Shaping a nanobody against a Clostridium transcriptional regulator

The target was a transcriptional regulator from Clostridium, or possibly one domain of it. The binding site combined a loop near its N-terminus with a largely hydrophobic surface formed by helices and neighbouring loops.

The target sequence: MPEVLFNKNDYKMLESLIERECNAPAASLTIKQLMRITEMSLSKIRSVKDNFILMNFIAEGSKDGNSKTYYITQQGVEHFKLVFGFDDKKINEMIDNFKKAYGEEE

The starting nanobody: QVQLVESGGGLVQAGGSLRLSCAASGRISSNYVIGWFRQAQGKEREFVATIILITGNTYYTNSVKGRFTISRDDATNTVYLQMNSLKPEDTAIYYCAAGSIAYLIVYGSEEDYHYWGQGTQVTVSS

Computed backbone of the complex, before any changes:
């Protein structure tokens, strides 16, 4: 099992994707956009992105021109809720909408 | 690598209090979740409380909410479980456990905790 380590600032990426409802391949952000929002360096954000992809908290979305984009998965939203303890009905609704939007249960 | 040692168990009358300590040897970082589990004789081990070190967020099983408080002392690398209003049903071996936050899926699932102490006995008499 690979060792994956996060610090608290890494979660700004997940928070940003949740706040902007970037939760589907067509609703996603580029690394440049994420750098601006999170104020992470290029080196840092690439490492964070790779680790979140490994844990299936984010996934690669539709390309924006030649740029890769990323969106938060259902597992990512659930992990964020668990770690930060948000008892937020809006986050719970977002989780339910993820299940419907992806149709994975059918 | 982390080694965990529980202490503070003992015999106490119903309605009394105890504070359990979980001392970690090795590096405890914000990358860990620390939990308490308990196992009564003849029963399966069950979740009691957890603290997610990166945020300080805590979770409790329903039967201990309002009576137990999990906390940490960053200076001494120690996590505490303050147990108030103890009941005979709280009698069990209490285990401290640690797991990596990256792999945390369900805060009450033993599978997410990879390091375990040897346990400390808590006995609550009527």
């Amino acid at each position: 099992m690979p060792e994956v380590l996060f610090n608290k600032n890494d979660y700004k990426m997940l928070e940003s994707l949740i706040e902007r409802e970037c939760n589907a391949p067509a609703a996603s952000l580029t690394i440049k956009q994420l750098m601006r929002i999170t104020e992470m360096s290029l080196s840092k954000i690439r490492s964070v992105k790779d680790n979140f992809i490994l844990m299936n908290f984010i996934a690669e979305g539709s390309k924006d021109g030649n740029s890769k984009t990323y969106y938060i998965t259902q597992q990512g939203v659930e992990h964020f809720k668990l770690v930060f303890g948000f008892d937020d009905k809006k986050i719970n609704e977002m989780i339910d909408n993820f299940k419907k939007a992806y149709g994975e249960e059918e | 690598q982390v080694q965990l040692v529980e202490s503070g168990g003992g015999l106490v009358q119903a309605g009394g209090s105890l504070r359990l300590s979980c001392a970690a040897s090795g590096r405890i970082s914000s990358n860990y979740v620390i939990g308490w589990f308990r196992q009564a004789q003849g029963k399966e081990r069950e979740f009691v409380a957890t603290i997610i070190l990166i945020t300080g967020n805590t979770y409790y099983t329903n039967s201990v909410k309002g009576r137990f408080t999990i906390s940490r002392d960053d200076a001494t690398n120690t996590v505490y479980l303050q147990m108030n209003s103890l009941k005979p049903e709280d009698t069990a071996i209490y285990y401290c456990a640690a797991g990596s936050i990256a792999y945390l899926i369900v805060y009450g699932s033993e599978e997410d905790y990879h390091y375990w102490g040897q346990g400390t006995q808590v006995t609550v008499s009527s």

Residues are numbered sequentially along each chain, not by an antibody convention. At the outset, the binder's CDR1 met the target's N-terminal loop at Leu5 and Phe6. CDR2 covered target Leu82 to Phe84 and reached Asn7, Lys8 and Tyr11, while CDR3 touched Val4, Phe6, Met55, Leu82 and Val83. Each candidate was made from the best design so far, which we will call the template. Every gain, loss and neutral effect reported here, like every structure, was a computational estimate rather than a measurement.

1. We begin with T55D in CDR2 and Y103V in CDR3, whose joint predicted effect was strongly negative. Binder Thr55 had hydrogen-bonded to the backbone of target Val83 and rested against Val83 and Phe84, while binder Tyr103 had touched Met55. The candidate could not be placed reliably on the target. A charge beside hydrophobic residues or the loss of an aromatic ring could have been responsible.

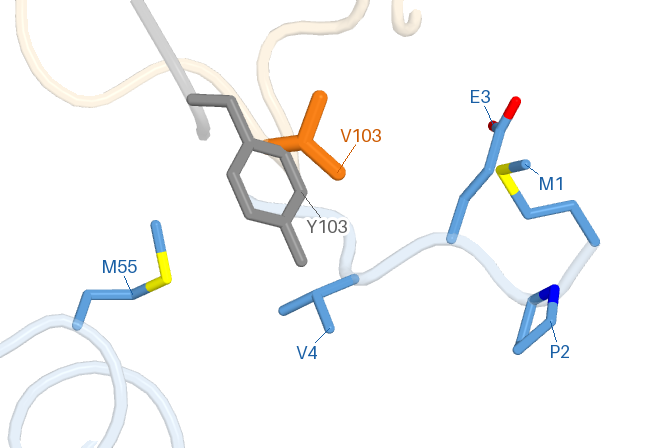
Y103V beside target Met1, Pro2, Glu3, Val4 and Met55, with the old side chain gray, the new one orange and the target's residues blue. Here and below, any dashes link polar atoms that lie close in one sampled model; the text goes by what most predictions agree on, which may be fewer bonds.

2. S100P, in CDR3, had a positive predicted effect and entered the template. Serine had only grazed target Val4, whereas proline lay against Glu3 and Leu5. Binder Tyr103 and His114 also engaged Glu3, and binder Ile54 exchanged Asn7 for Val83, although binder Asn31 lost its hydrogen bond to the Phe6 backbone. Proline's ring may have both supplied packing surface and steadied CDR3.

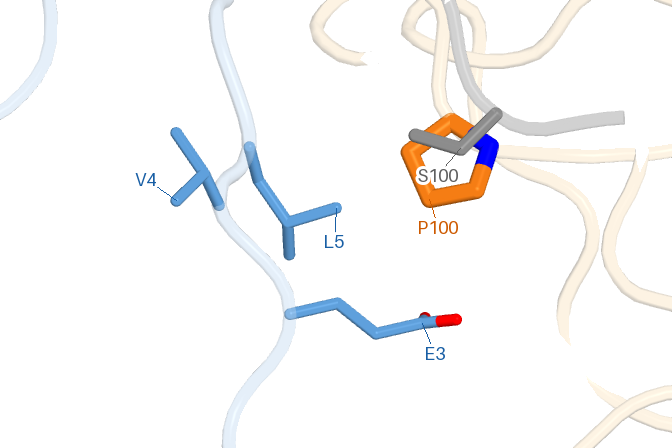
S100P with target Glu3, Val4 and Leu5.

3. For N57K, in CDR2, the predicted effect was strongly negative. In this template the asparagine only skimmed target Leu82 to Gly85, yet with lysine no dependable binding arrangement emerged. Such light contacts did not explain so large a loss.

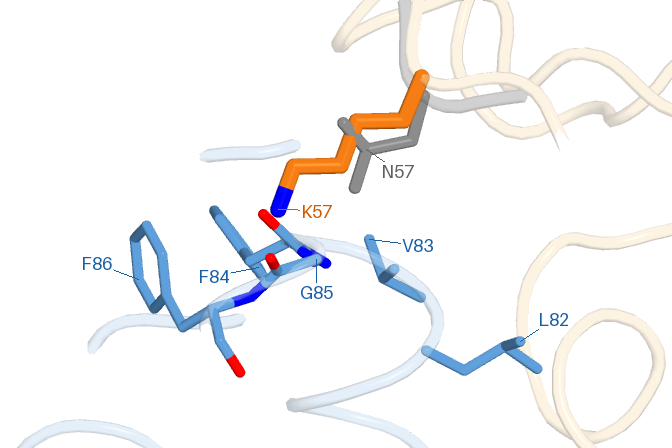
N57K laid onto the template's pose, with target Leu82 to Phe86.

4. P100G came out negative in the prediction, so proline stayed. Where the ring had pressed against target Glu3 and Leu5, glycine scarcely reached Leu5, and binder Tyr103, His114 and Tyr115 all lost interactions with Glu3. Glycine makes a backbone more flexible, so this fitted the idea that proline organised the surrounding loop.

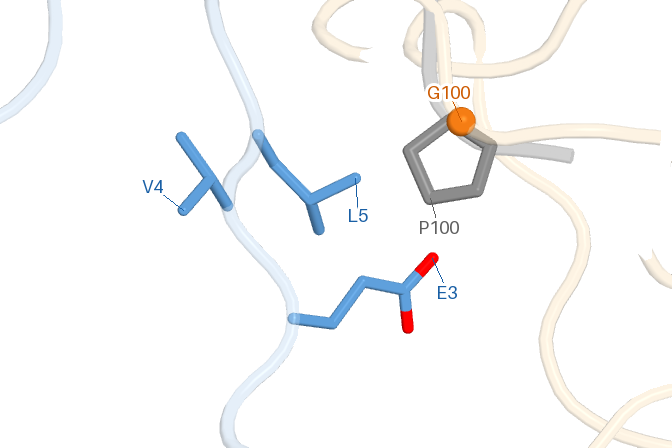
P100G with target Glu3, Val4 and Leu5.

5. In CDR1, N31W produced a large negative predicted effect. Asparagine had sat against target Leu5 and Phe6, and with tryptophan the modelled complex became uncertain. The bulky indole may have needed more room than this loop offered.

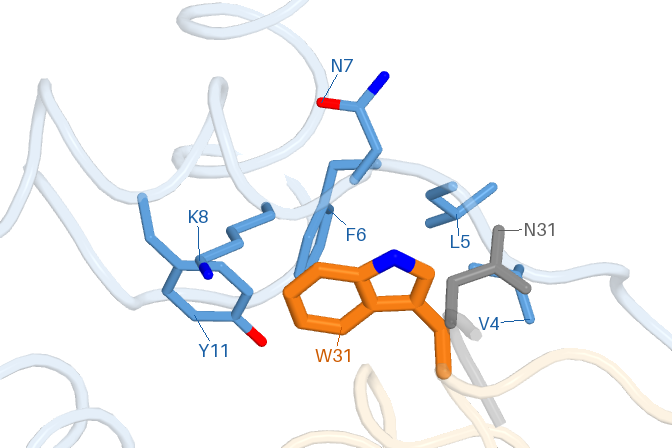
N31W with target Val4 to Lys8 and Tyr11.

6. The predicted effect of A102L, in CDR3, was sharply negative. Alanine's methyl group had nestled against target Val4 and Phe6, but the leucine candidate found no convincing placement. Both side chains are hydrophobic, so size was the likelier problem.

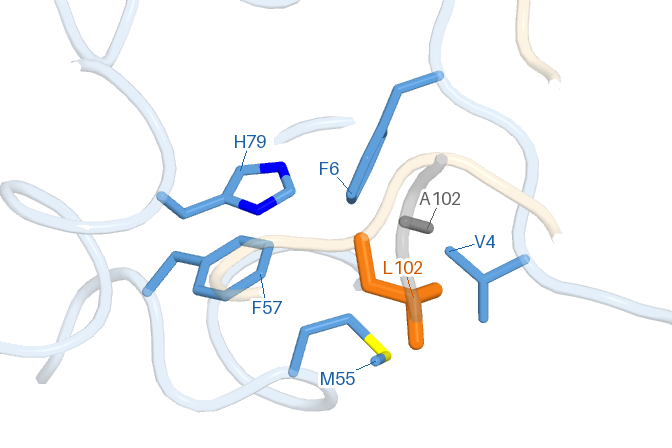
A102L laid onto the template's pose, with target Val4, Phe6, Met55, Phe57 and His79.

7. This candidate paired I105L with V106G in CDR3; the predicted effect was positive, and both were carried forward. Binder Leu105 touched target Phe57 and Gln75, just as isoleucine had. Binder Val106 had made no lasting contact, and glycine merely brushed target Leu82. A better fit or a more relaxed loop was conceivable, but the contacts gave no clear reason, and neither substitution could be credited alone.

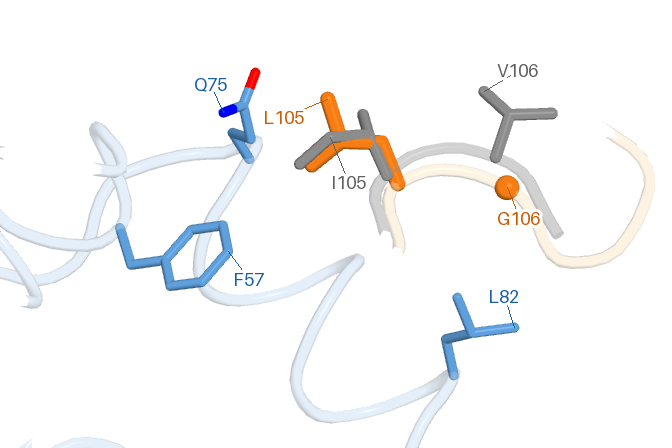
I105L and V106G with target Phe57, Gln75 and Leu82.

8. With I54L, in CDR2, the prediction was positive, and leucine joined the template. It kept isoleucine's contacts with target Lys8 and Tyr11 while trading Val83 for Asn7, and binder Ile101 now reached Tyr11 too. The two side chains differ only in where they branch, which suggested that shape mattered on this part of the surface.

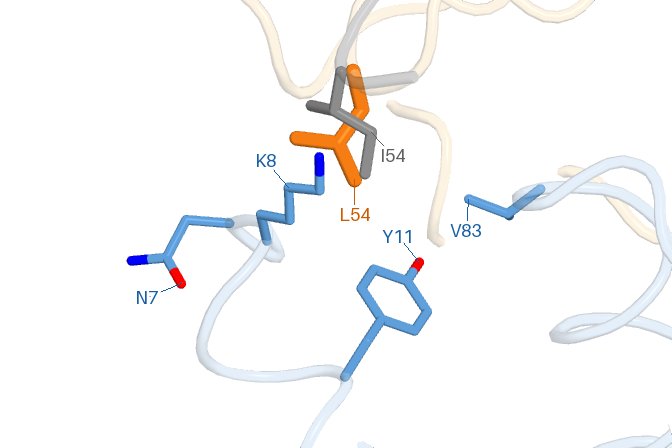
I54L with target Asn7, Lys8, Tyr11 and Val83.

9. Together, T55S and N57K in CDR2 had a negative predicted effect. Serine preserved the hydrogen bond to the target's Val83 backbone and the contact with Phe84 but, lacking threonine's methyl, no longer packed against Val83. Lysine lay against target Gly85, giving up the bond that asparagine made in this template to the Leu82 backbone. Binder Leu54 gained Phe84, while binder Ile101 lost Val83 and Tyr103 lost Glu3. Either substitution could have contributed.

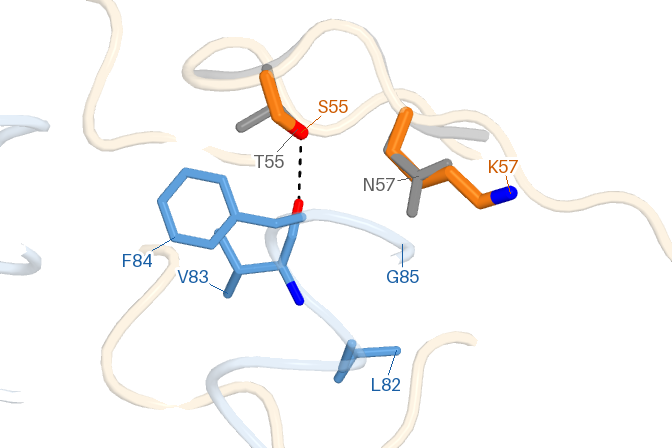
T55S and N57K with target Leu82, Val83, Phe84 and Gly85.

10. N57K alone, on the current template, also gave a negative predicted effect. Again a hydrogen bond to the target's Leu82 backbone gave way to contact with Gly85, and binder Tyr103 parted from Glu3. Lysine was therefore enough to cause a setback without T55S, perhaps because it was too long to reproduce the short amide's bond.

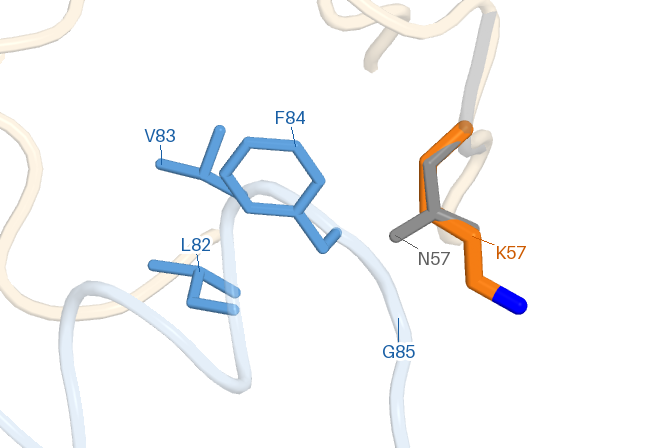
N57K with target Leu82, Val83, Phe84 and Gly85.

11. In CDR3, the predicted effect of Y103N was negative. By now the tyrosine spanned target Glu3, Val4 and Met55 and hydrogen-bonded to the Val4 backbone. Asparagine managed only a glancing contact with Met55, and binder Ile101 lost target Tyr11. A small polar group apparently could not cover the same ground.

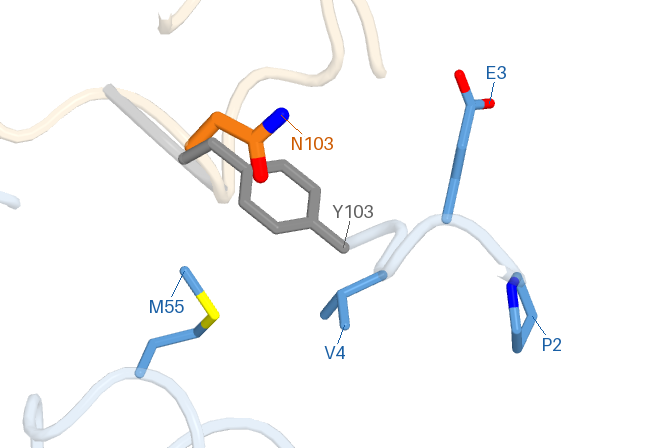
Y103N with target Pro2, Glu3, Val4 and Met55.

12. Y103Q proved strongly negative in the prediction. Glutamine hardly reached target Met55 and kept none of tyrosine's interactions with Glu3 or Val4. Binder Pro100 also came away from target Leu5, and Ile101 from Tyr11. A longer amide seemed no replacement for a ring that may have supported its neighbours as well.

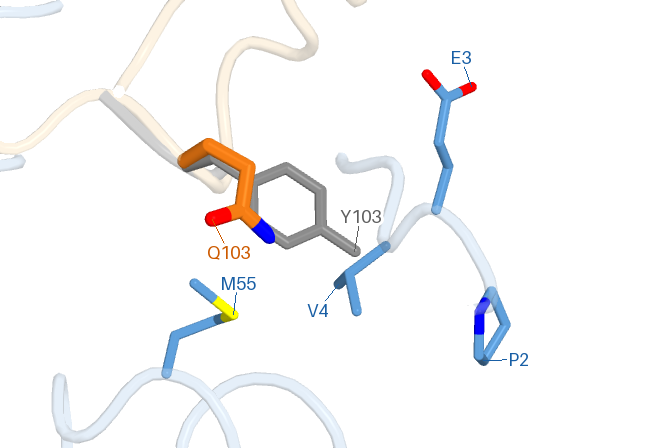
Y103Q with target Pro2, Glu3, Val4 and Met55.

13. For S30D, in CDR1, the predicted effect was neutral, and the template kept serine. Neither side chain made a persistent contact with the target, which probably explained why the added charge mattered so little.

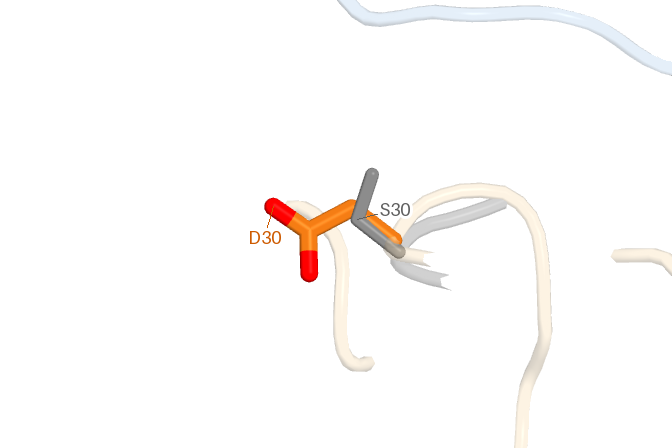
S30D, with no target residue close enough to be drawn.

14. Combining N57Q and Y59L in CDR2 led to a negative predicted effect. Both original residues had hydrogen-bonded to the backbone of target Leu82. Glutamine touched Gly85 instead, and leucine still leaned on Leu82 but had no hydroxyl to offer. Binder Ile101 also lost target Tyr11. The missing bonds were a plausible cause, though the share of each substitution remained unknown.

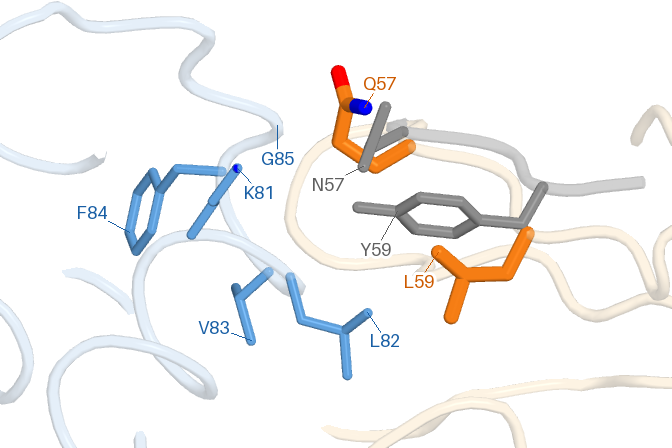
N57Q and Y59L with target Lys81 to Gly85.

15. At the end of CDR3, Y115K had a strongly negative predicted effect. Tyrosine had both lain against target Glu3 and hydrogen-bonded to it. You might expect lysine to form a salt bridge there, but it made no stable target contact, and binder Tyr103 lost Glu3 too. A well-placed ring and hydroxyl seemed to count for more than an opposite charge.

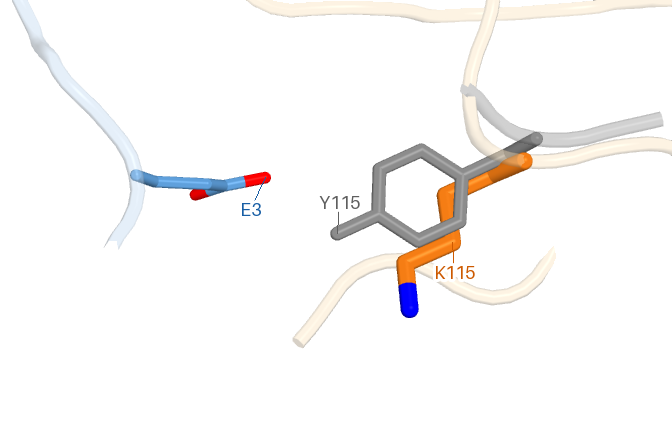
Y115K with target Glu3.

16. The prediction for N31Q, in CDR1, was neutral, leaving the template unchanged. Asparagine had touched target Leu5, and glutamine reached both Leu5 and Phe6 without evident benefit. Set beside the tryptophan candidate, this suggested room for a slightly longer amide but not for a large ring.

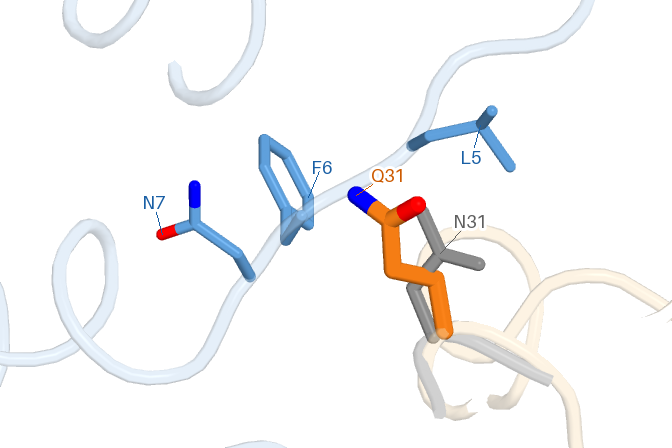
N31Q with target Leu5, Phe6 and Asn7.

17. Y103I brought a large negative predicted effect. Isoleucine held on to target Met55 but lost Glu3 and Val4, including the backbone hydrogen bond. Binder Pro100, Ile101 and Tyr115 also lost packing against target Leu5, Tyr11 and Glu3, respectively. Hydrophobic contact with Met55 thus appeared to be only part of tyrosine's role.

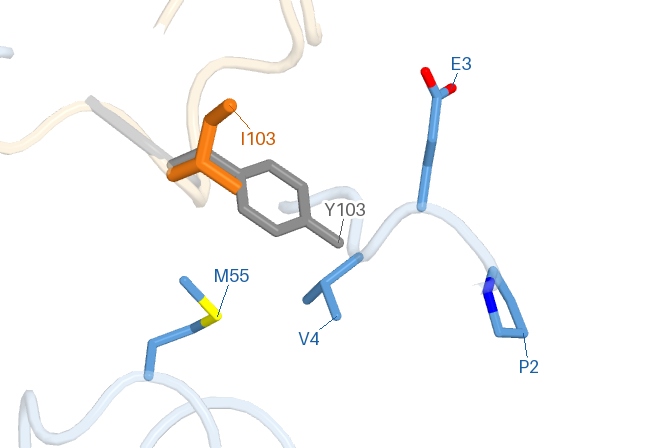
Y103I with target Pro2, Glu3, Val4 and Met55.

18. When Y103Q came with D112S, also in CDR3, the predicted effect was negative. Glutamine again reduced tyrosine's broad interactions to a faint touch on target Met55, and binder position 112 had no regular target contact before or after. The loss was milder than with Y103Q alone, so D112S may have softened it, but the contacts did not show how.

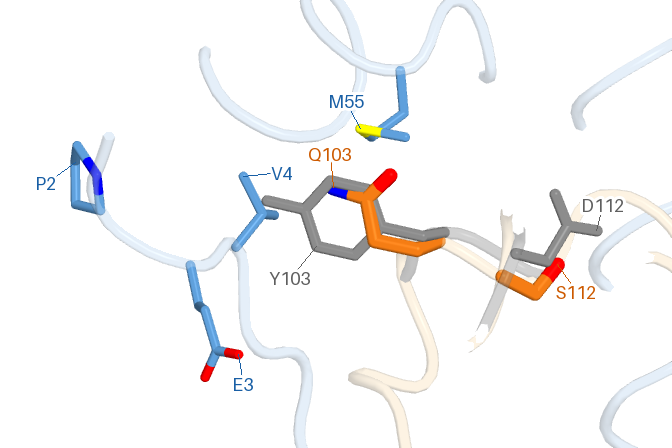
Y103Q and D112S with target Pro2, Glu3, Val4 and Met55.

The best design overall was candidate 8, carrying I54L, S100P, I105L and V106G. Relative to the start, their combined predicted effect was strongly positive, and the interface was modelled with confidence.

Its sequence: QVQLVESGGGLVQAGGSLRLSCAASGRISSNYVIGWFRQAQGKEREFVATIILLTGNTYYTNSVKGRFTISRDDATNTVYLQMNSLKPEDTAIYYCAAGPIAYLLGYGSEEDYHYWGQGTQVTVSS

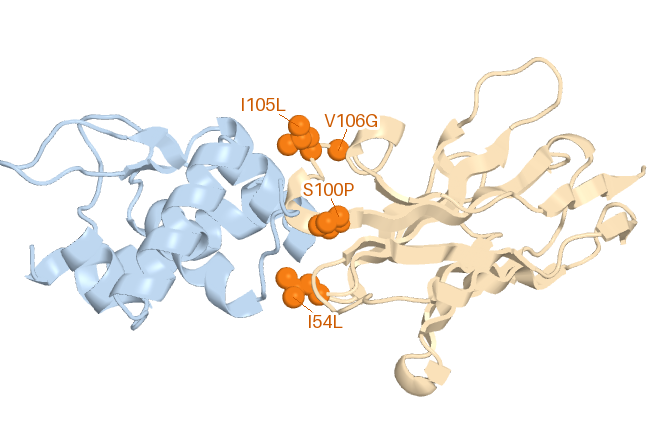
The whole final complex, with the target pale blue, the binder pale orange and the side chains that differ from the start as orange spheres.

So what did this target want from a binder? Along its N-terminal loop, the predictions favored a rigid proline at binder position 100, a small alanine at 102, and tyrosines at 103 and 115, each combining ring packing with a hydrogen bond. Target Glu3 was a focus, bonding to binder Tyr32, His114 and Tyr115, although the first two were never varied. Binder position 31 accepted either amide side chain.

Around target Leu82 to Phe84, the predictions favored side chains able to hydrogen-bond to the backbone: binder Thr55, Asn57 and Tyr59, of which only Asn57 was changed alone. Binder Ile52, Ile101, Leu104 and Tyr107, all untested, supplied hydrophobic packing nearby. Leucine was preferred at binder position 54, against target Asn7, Lys8 and Tyr11, and binder Leu105 and Gly106 were favored as a pair.

The predictions argued against bulk at binder positions 31 and 102, glycine at 100, lysine at 57 or 115, and exchanging Tyr103 for an amide or aliphatic side chain.